The target is a bacterial DUF2147 domain-containing protein, or possibly one domain of it: MNKNTLLYILLLAPVWAFGQSGITGTWKTIDDETGEAKSIVDIYERNGNFYGKIVKLFRNPGQDPDPICGECPEDDPRYNKKVIGMEIIKDMKREGDKLVGGTVLKPDEGKIYNCKIWIEDGKLKVRGYWGFFYRTQTWLRVE

The starting design is a 63-residue, three-helix minibinder: QSEEEVKQELIEKMMQYLSMQMNLSPKTYAELYEQAKEKVAKINVEEARALLEIVKAKIKAQQ

The predicted pose of the binder on its target:
């Protein structure tokens, strides 16, 4: 086996592991009230749990282009940290084809919700709970 | 006071408390109201009275 063939095989394997996973990857978040794109979130696995980090914000004219989470709980490590780069989805665990048991933070509200995440018709459903109340957002995969 | 009246008051107080916690568009308010109705329909009147007192206390603590 020549080194070009071996290199080709090694380069293919990591792409398949990342790009074919249902929930992991890059997602455009959609505000469930306005239907507008709000951010780009990267979802990834770390030590058997799943996390989501804001990598881009879509801001309106006159808004702070690089905000902090001033509304975050003061005892949360994310308090007063930059929203771009922030892990807003934390500690999600796989249960079948869903992620459960973790939380999602809405940085503009400073509210932390219990979270469920799943794929439906190629779109990401992100459901945040506050007690027994819930709201579900539909996020779109970034191609 | 009927079970229906207790449950309706509970729904209304739950929605009052939510409105104090966050800005609700008319669309979101309607969606959460339907969720409140569905949840309250599944509990008995004793549970509804207990939850009503909890929600009233949370409202009072915010005022």
């Amino acid at each position: 086996m020549n080194k070009n063939t071996l290199l080709y095989i090694l380069l293919l394997a990591p792409v398949w592991a990342f790009g074919q996973s249902g929930i992991t990857g890059t997602w455009k978040t959609i505000d469930d009230e306005t239907g507008e794109a709000k951010s780009i979130v990267d979802i990834y696995e770390r030590n058997g749990n799943f996390y989501g980090k804001i990598v881009k914000l879509f801001r309106n004219p006159g808004q702070d282009p690089d905000p902090i989470c001033g509304e975050c709980p003061e005892d949360d490590p994310r308090y007063n940290k930059k929203v771009i780069g922030m892990e807003i989805i934390k500690d999600m665990k796989r249960e079948g084809d869903k992620l459960v048991g973790g939380t999602v933070l809405k940085p503009d509200e400073g509210k932390i919700y219990n979270c469920k995440i799943w794929i439906e018709d190629g779109k990401l459903k992100v459901r945040g709970y506050w007690g027994f109340f819930y709201r579900t957002q539909t996020w779109l995969r970034v191609e | 006071q009927s079970e229906e009246e207790v449950k309706q008051e509970l729904i209304e107080k739950m929605m009052q408390y939510l409105s104090m916690q966050m800005n609700l568009s008319p669309k979101t308010y309607a969606e959460l109201y339907e969720q409140a109705k569905e949840k309250v329909a599944k509990i008995n009147v004793e549970e509804a009275r207990a939850l009503l007192e909890i929600v009233k206390a949370k409202i009072k603590a915010q005022q």

The site centres on the target's aromatic W130, F132, F133 and Y134, which lie on strands and their connecting loop, with charged D32, E33 and R135 nearby. The binder's first helix meets W130, F132 and F133, while its second touches F132 through R135 and reaches E33. All structures and binding effects described here are computed predictions, with no measurement behind them. Each candidate mutates the working design, the best binder so far.

The first candidate changes L to F at position 18 and K to R at position 27, and it underperforms badly in silico. L18, in helix 1, rests against the target's W130 and F133, whereas K27, in helix 2, only grazes the target's D32. The mutant has no reliable placement. A rigid ring at 18 may crowd the target's aromatics, but the two mutations are not separated.

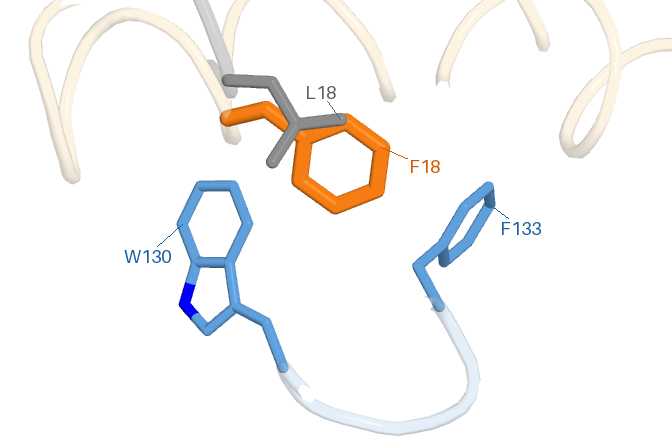
L to F at position 18 beside target W130 and F133, with the old side chain gray, the new one orange and target residues blue. Here and below, any dashes link polar atoms that lie close in one sampled model; the text follows the consensus of the predictions, so the two can differ.

Changing T to N at position 28 and Q to M at position 35 is expected to hurt greatly. In helix 2, T28 hydrogen-bonds to the target's E33, and Q35 to the backbone of its Y134. No dependable complex emerges. Methionine lacks glutamine's amide, so losing that backbone bond is a plausible cause.

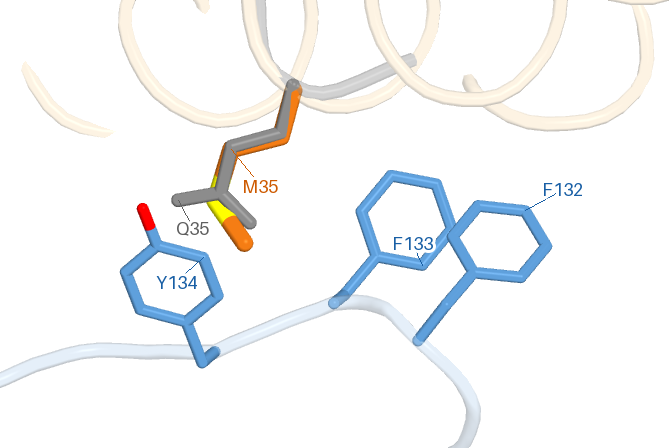
Q to M at position 35, overlaid on the earlier pose, with target F132, F133 and Y134.

With L to A at position 18 and L to F at position 32, the candidate outperforms the working design in silico. A18 still touches the target's W130 and F133, while F32 in helix 2 keeps leucine's contact with F133 and adds R135. The binder's T28 leaves R135, but its M15 gains F133, and its L51 and V55 gain F132. Shrinking one side chain while enlarging another may let the helices fit the aromatic patch more closely. Both mutations carry forward.

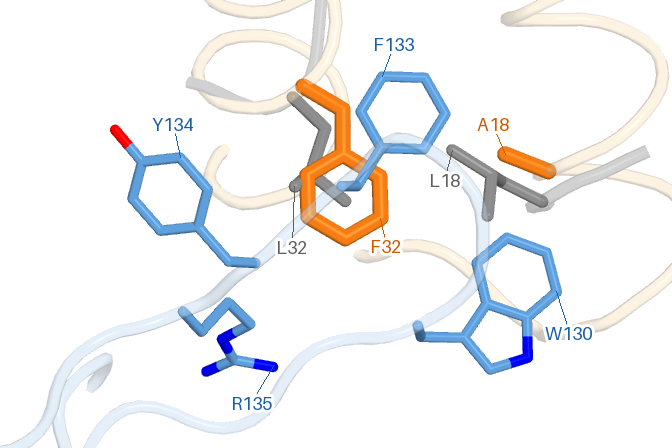
L to F at position 32 and L to A at position 18, with target W130, F133, Y134 and R135.

The pairing of F to L at position 32 with Q to R at position 35 is far inferior by the score. It removes the ring that reaches the target's R135 and the amide bonded to Y134, and the binder's placement becomes uncertain. Leucine is tolerated in the starting design, so suspicion falls on arginine, or on leucine being too small alongside A18.

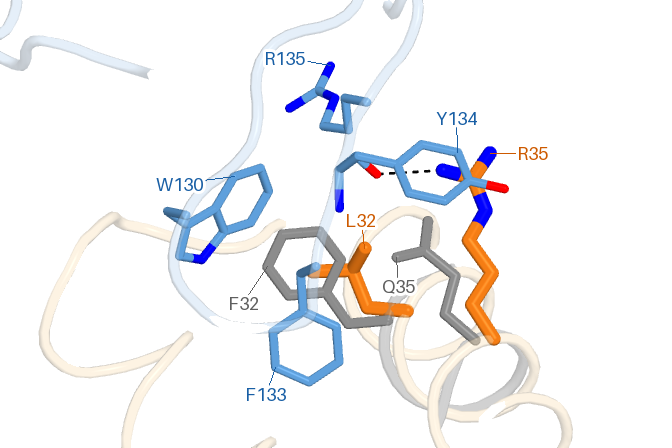
F to L at position 32 and Q to R at position 35, with target W130, F133, Y134 and R135.

Next, Q to V at position 21 with F to K at position 32 underperforms severely in silico. V21 keeps glutamine's contact with the target's W130. K32 still touches the target's F133 and bonds to the Y134 backbone, but leaves R135, and the binder's S25 loses its bond to the target's E33. Despite some new contacts elsewhere, a flexible cation probably substitutes poorly for a ring beside an arginine.

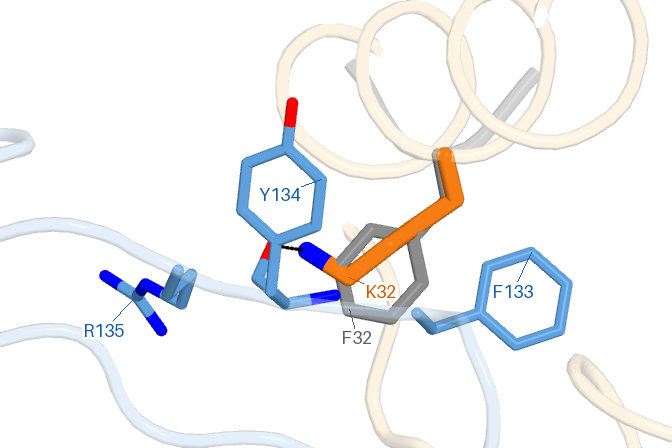
F to K at position 32, with target F133, Y134 and R135.

Mutating F to M at position 32 and Q to E at position 35 is expected to hurt substantially. The old pair covers the target's F133, Y134 and R135; the new pair yields no trustworthy arrangement. Methionine has no flat face, and charged glutamate cannot donate a hydrogen bond as glutamine can. Either loss could matter.

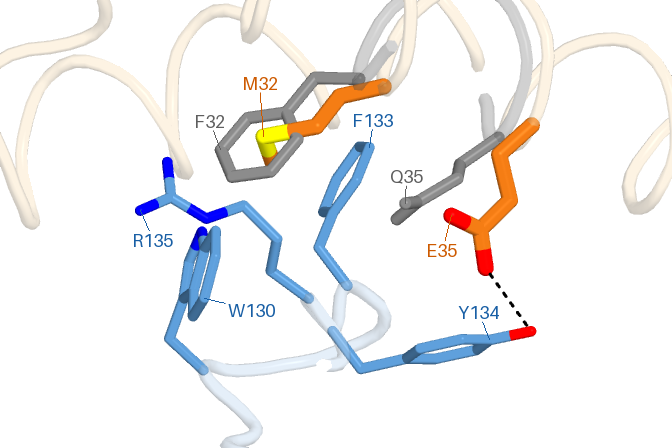
F to M at position 32 and Q to E at position 35, with target W130, F133, Y134 and R135.

A candidate carrying Q to V at position 21 and M to L at position 22 is superior by the score. Both positions, where helix 1 runs into a loop, touch the target's W130 before and after. Branched hydrocarbon side chains may suit its indole ring better than long, flexible ones. The binder's T28 regains the target's R135, although L51 and V55 lose the target's F132. This becomes the working design.

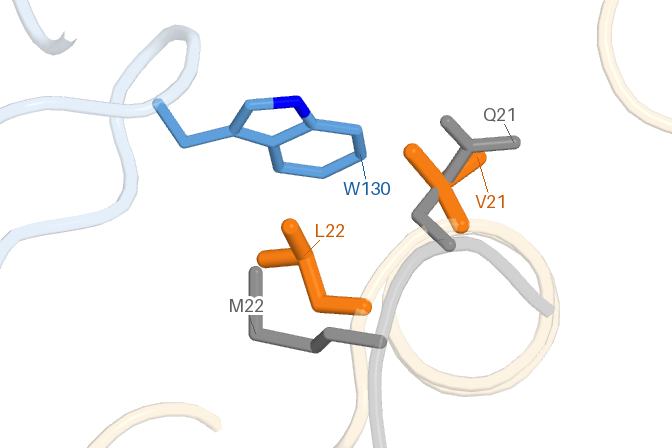
Q to V at position 21 and M to L at position 22, with target W130.

Combining I to V at position 11 with L to P at position 22 underperforms in silico. Position 11 in helix 1 makes no lasting target contact either way. Proline gives up leucine's hold on the target's W130, and the binder's A18 loses that contact too. Proline's short ring and restricted backbone are the likelier cause.

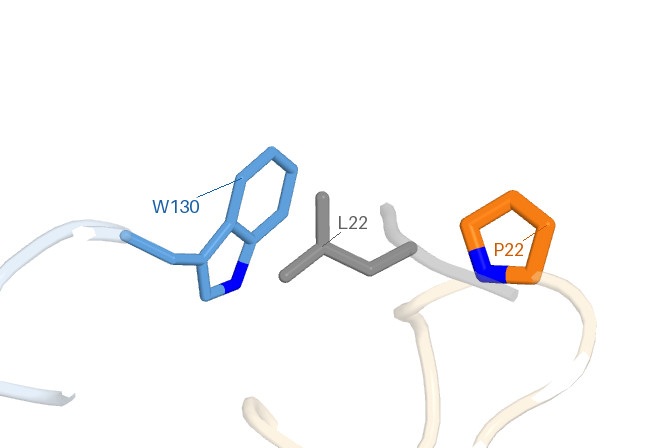
L to P at position 22, with target W130.

Introducing T to E at position 28 and F to R at position 32 is expected to hurt. E28 forms a salt bridge with the target's R135, but puts a negative charge near the target's E33, formerly threonine's hydrogen-bond partner. R32 touches only F133, where the ring also reaches Y134 and R135. The salt bridge apparently cannot repay these costs.

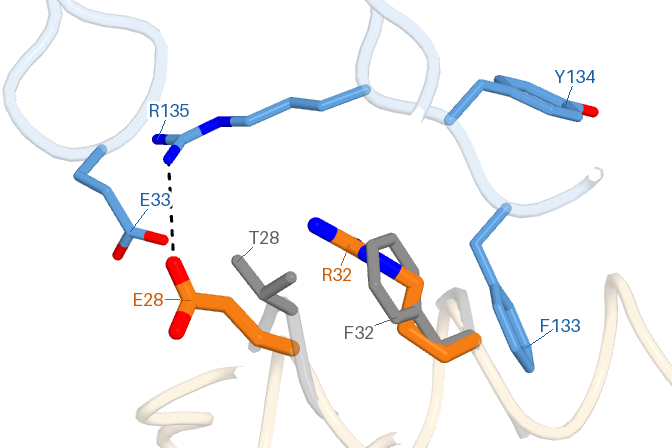
F to R at position 32 and T to E at position 28, with target E33, F133, Y134 and R135.

With F to A at position 32 and Q to W at position 35, the binder is markedly inferior by the score. It cannot be placed with confidence. Alanine removes the ring lying across the target's F133 to R135, and a bulky ring one helical turn away probably replaces neither that packing nor glutamine's backbone bond.

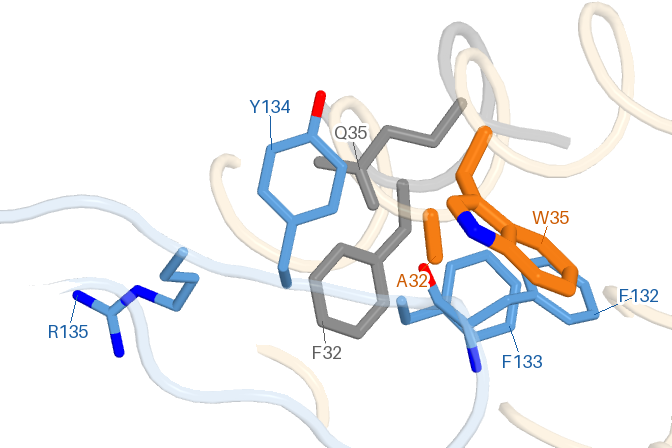
Q to W at position 35 and F to A at position 32, overlaid on the earlier pose, with target F132, F133, Y134 and R135.

Changing M to V at position 14 and S to A at position 25 underperforms by a wide margin in silico. M14 in helix 1 spans the target's F132 and F133, while the shorter valine reaches only F133. In the binder's loop, A25 still touches the target's E33 but lacks the hydroxyl that bonds to it. Lost reach and lost polarity may both contribute.

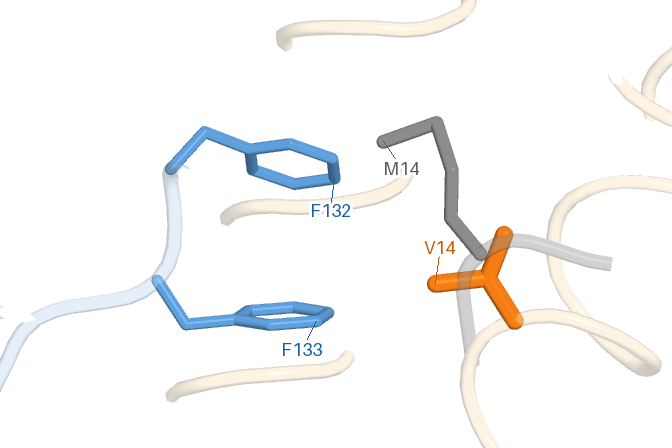
M to V at position 14, with target F132 and F133.

Together, F to I at position 32 and Q to V at position 35 are expected to hurt severely. No credible complex remains to compare with the old contacts along the target's F133 to R135. Both replacements are beta-branched, which helices tend to disfavor, and neither supplies a ring or an amide.

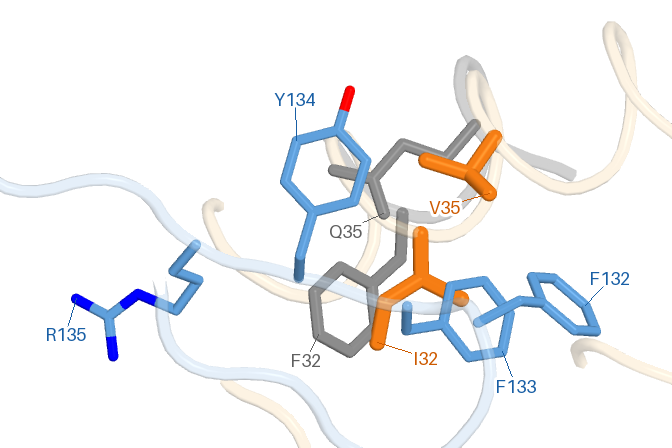
Q to V at position 35 and F to I at position 32, overlaid on the earlier pose, with target F132, F133, Y134 and R135.

The candidate with T to A at position 28 and I to V at position 59 outperforms the working design in silico. A28 gives up the bond to the target's E33 but stays against R135, which gains a salt bridge from the binder's E31. In helix 3, V59 meets the target's W130, whereas isoleucine has no stable contact. The binder's A36 and L51 gain the target's F132, while Y17 loses W130 and A18 loses F133. The smaller side chains may let the helices resettle, and both are kept.

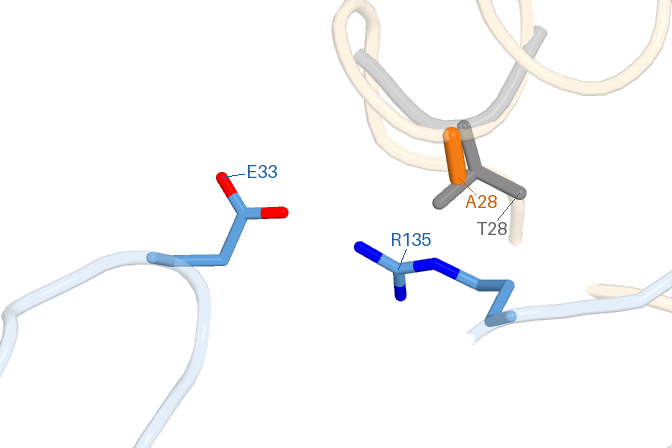
T to A at position 28, with target E33 and R135.

Mutating A to Y at position 36 and Q to S at position 62 gives a far inferior binder by the score. A36 in helix 2 sits against the target's F132 and F133, and Q62 in helix 3 both touches and hydrogen-bonds to W130. The mutant's position is unresolved, but tyrosine may be too large for its space and serine too short for its partner.

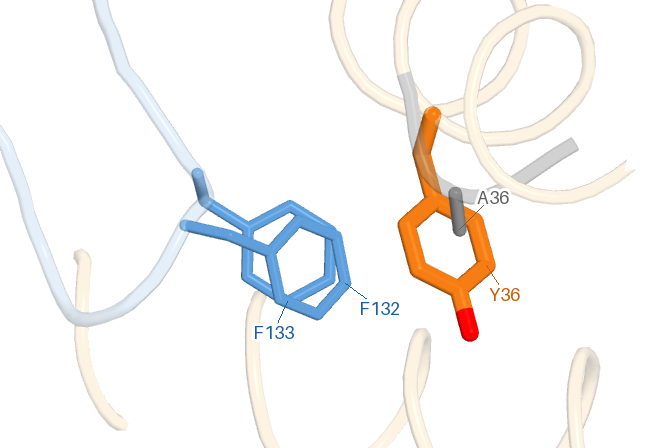
A to Y at position 36, overlaid on the earlier pose, with target F132 and F133.

The combination of A to G at position 18 and K to E at position 58 is expected to hurt considerably. G18 loses the target's W130 and only brushes F133, while E58 in helix 3 abandons lysine's contacts with W130 and G131. The binder's F32 and A36 also lose contacts. Both mutations uncover the tryptophan, and glycine may additionally loosen helix 1.

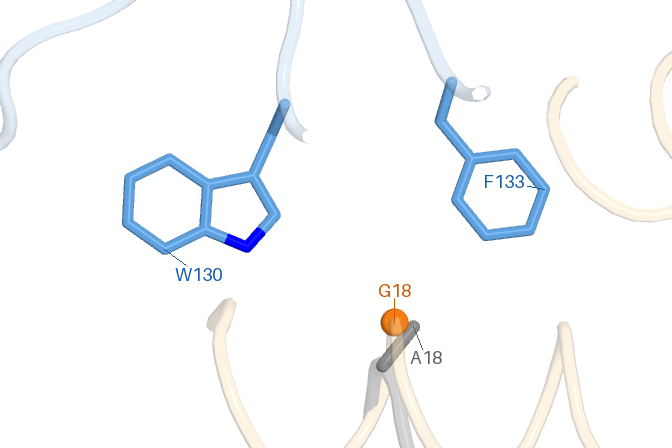
A to G at position 18, with target W130 and F133.

Changing Y to L at position 17 and V to N at position 21 leaves performance about level in silico. Y17 in helix 1 has no persistent target contact by now, and leucine only skims the target's W130. N21 touches W130 as valine does, suggesting that this position tolerates some polarity. Neither mutation is kept.

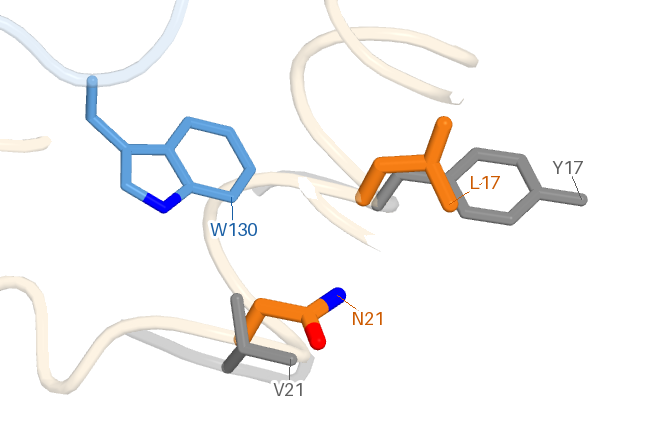
V to N at position 21 and Y to L at position 17, with target W130.

The best design overall, far superior to the start by the score and with a confidently predicted interface, carries A18, V21, L22, A28, F32 and V59: QSEEEVKQELIEKMMQYASMVLNLSPKAYAEFYEQAKEKVAKINVEEARALLEIVKAKVKAQQ

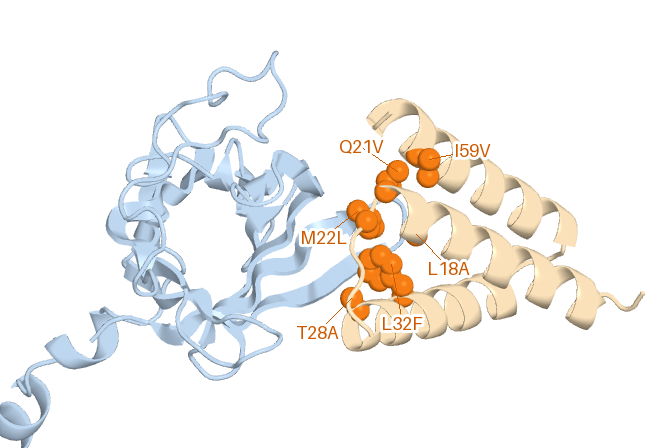
The whole final complex, with the target pale blue, the binder pale orange and side chains that differ from the start as orange spheres.

The predictions favor a binder that wraps the target's aromatic patch in closely fitted, mostly nonpolar side chains. On helix 2, they favor an aromatic F32 across the target's F133, Y134 and R135, an amide at Q35 for the Y134 backbone, and small residues at 28 and 36. Around the target's W130, they favor a small A18, aliphatic L22 and V59, and long K58 and Q62, with more freedom at 17 and 21. The binder's long M14 reaches the target's F132, while its S25 hydroxyl and E31 carboxylate pair with the target's E33 and R135.

Because the mutations come in pairs, these individual preferences are inferences. With that caution, the predictions argue against bulky rings at 18 or 36, glycine at 18, proline at 22, a positive charge at 32, and giving up either the ring at 32 or the amide at 35.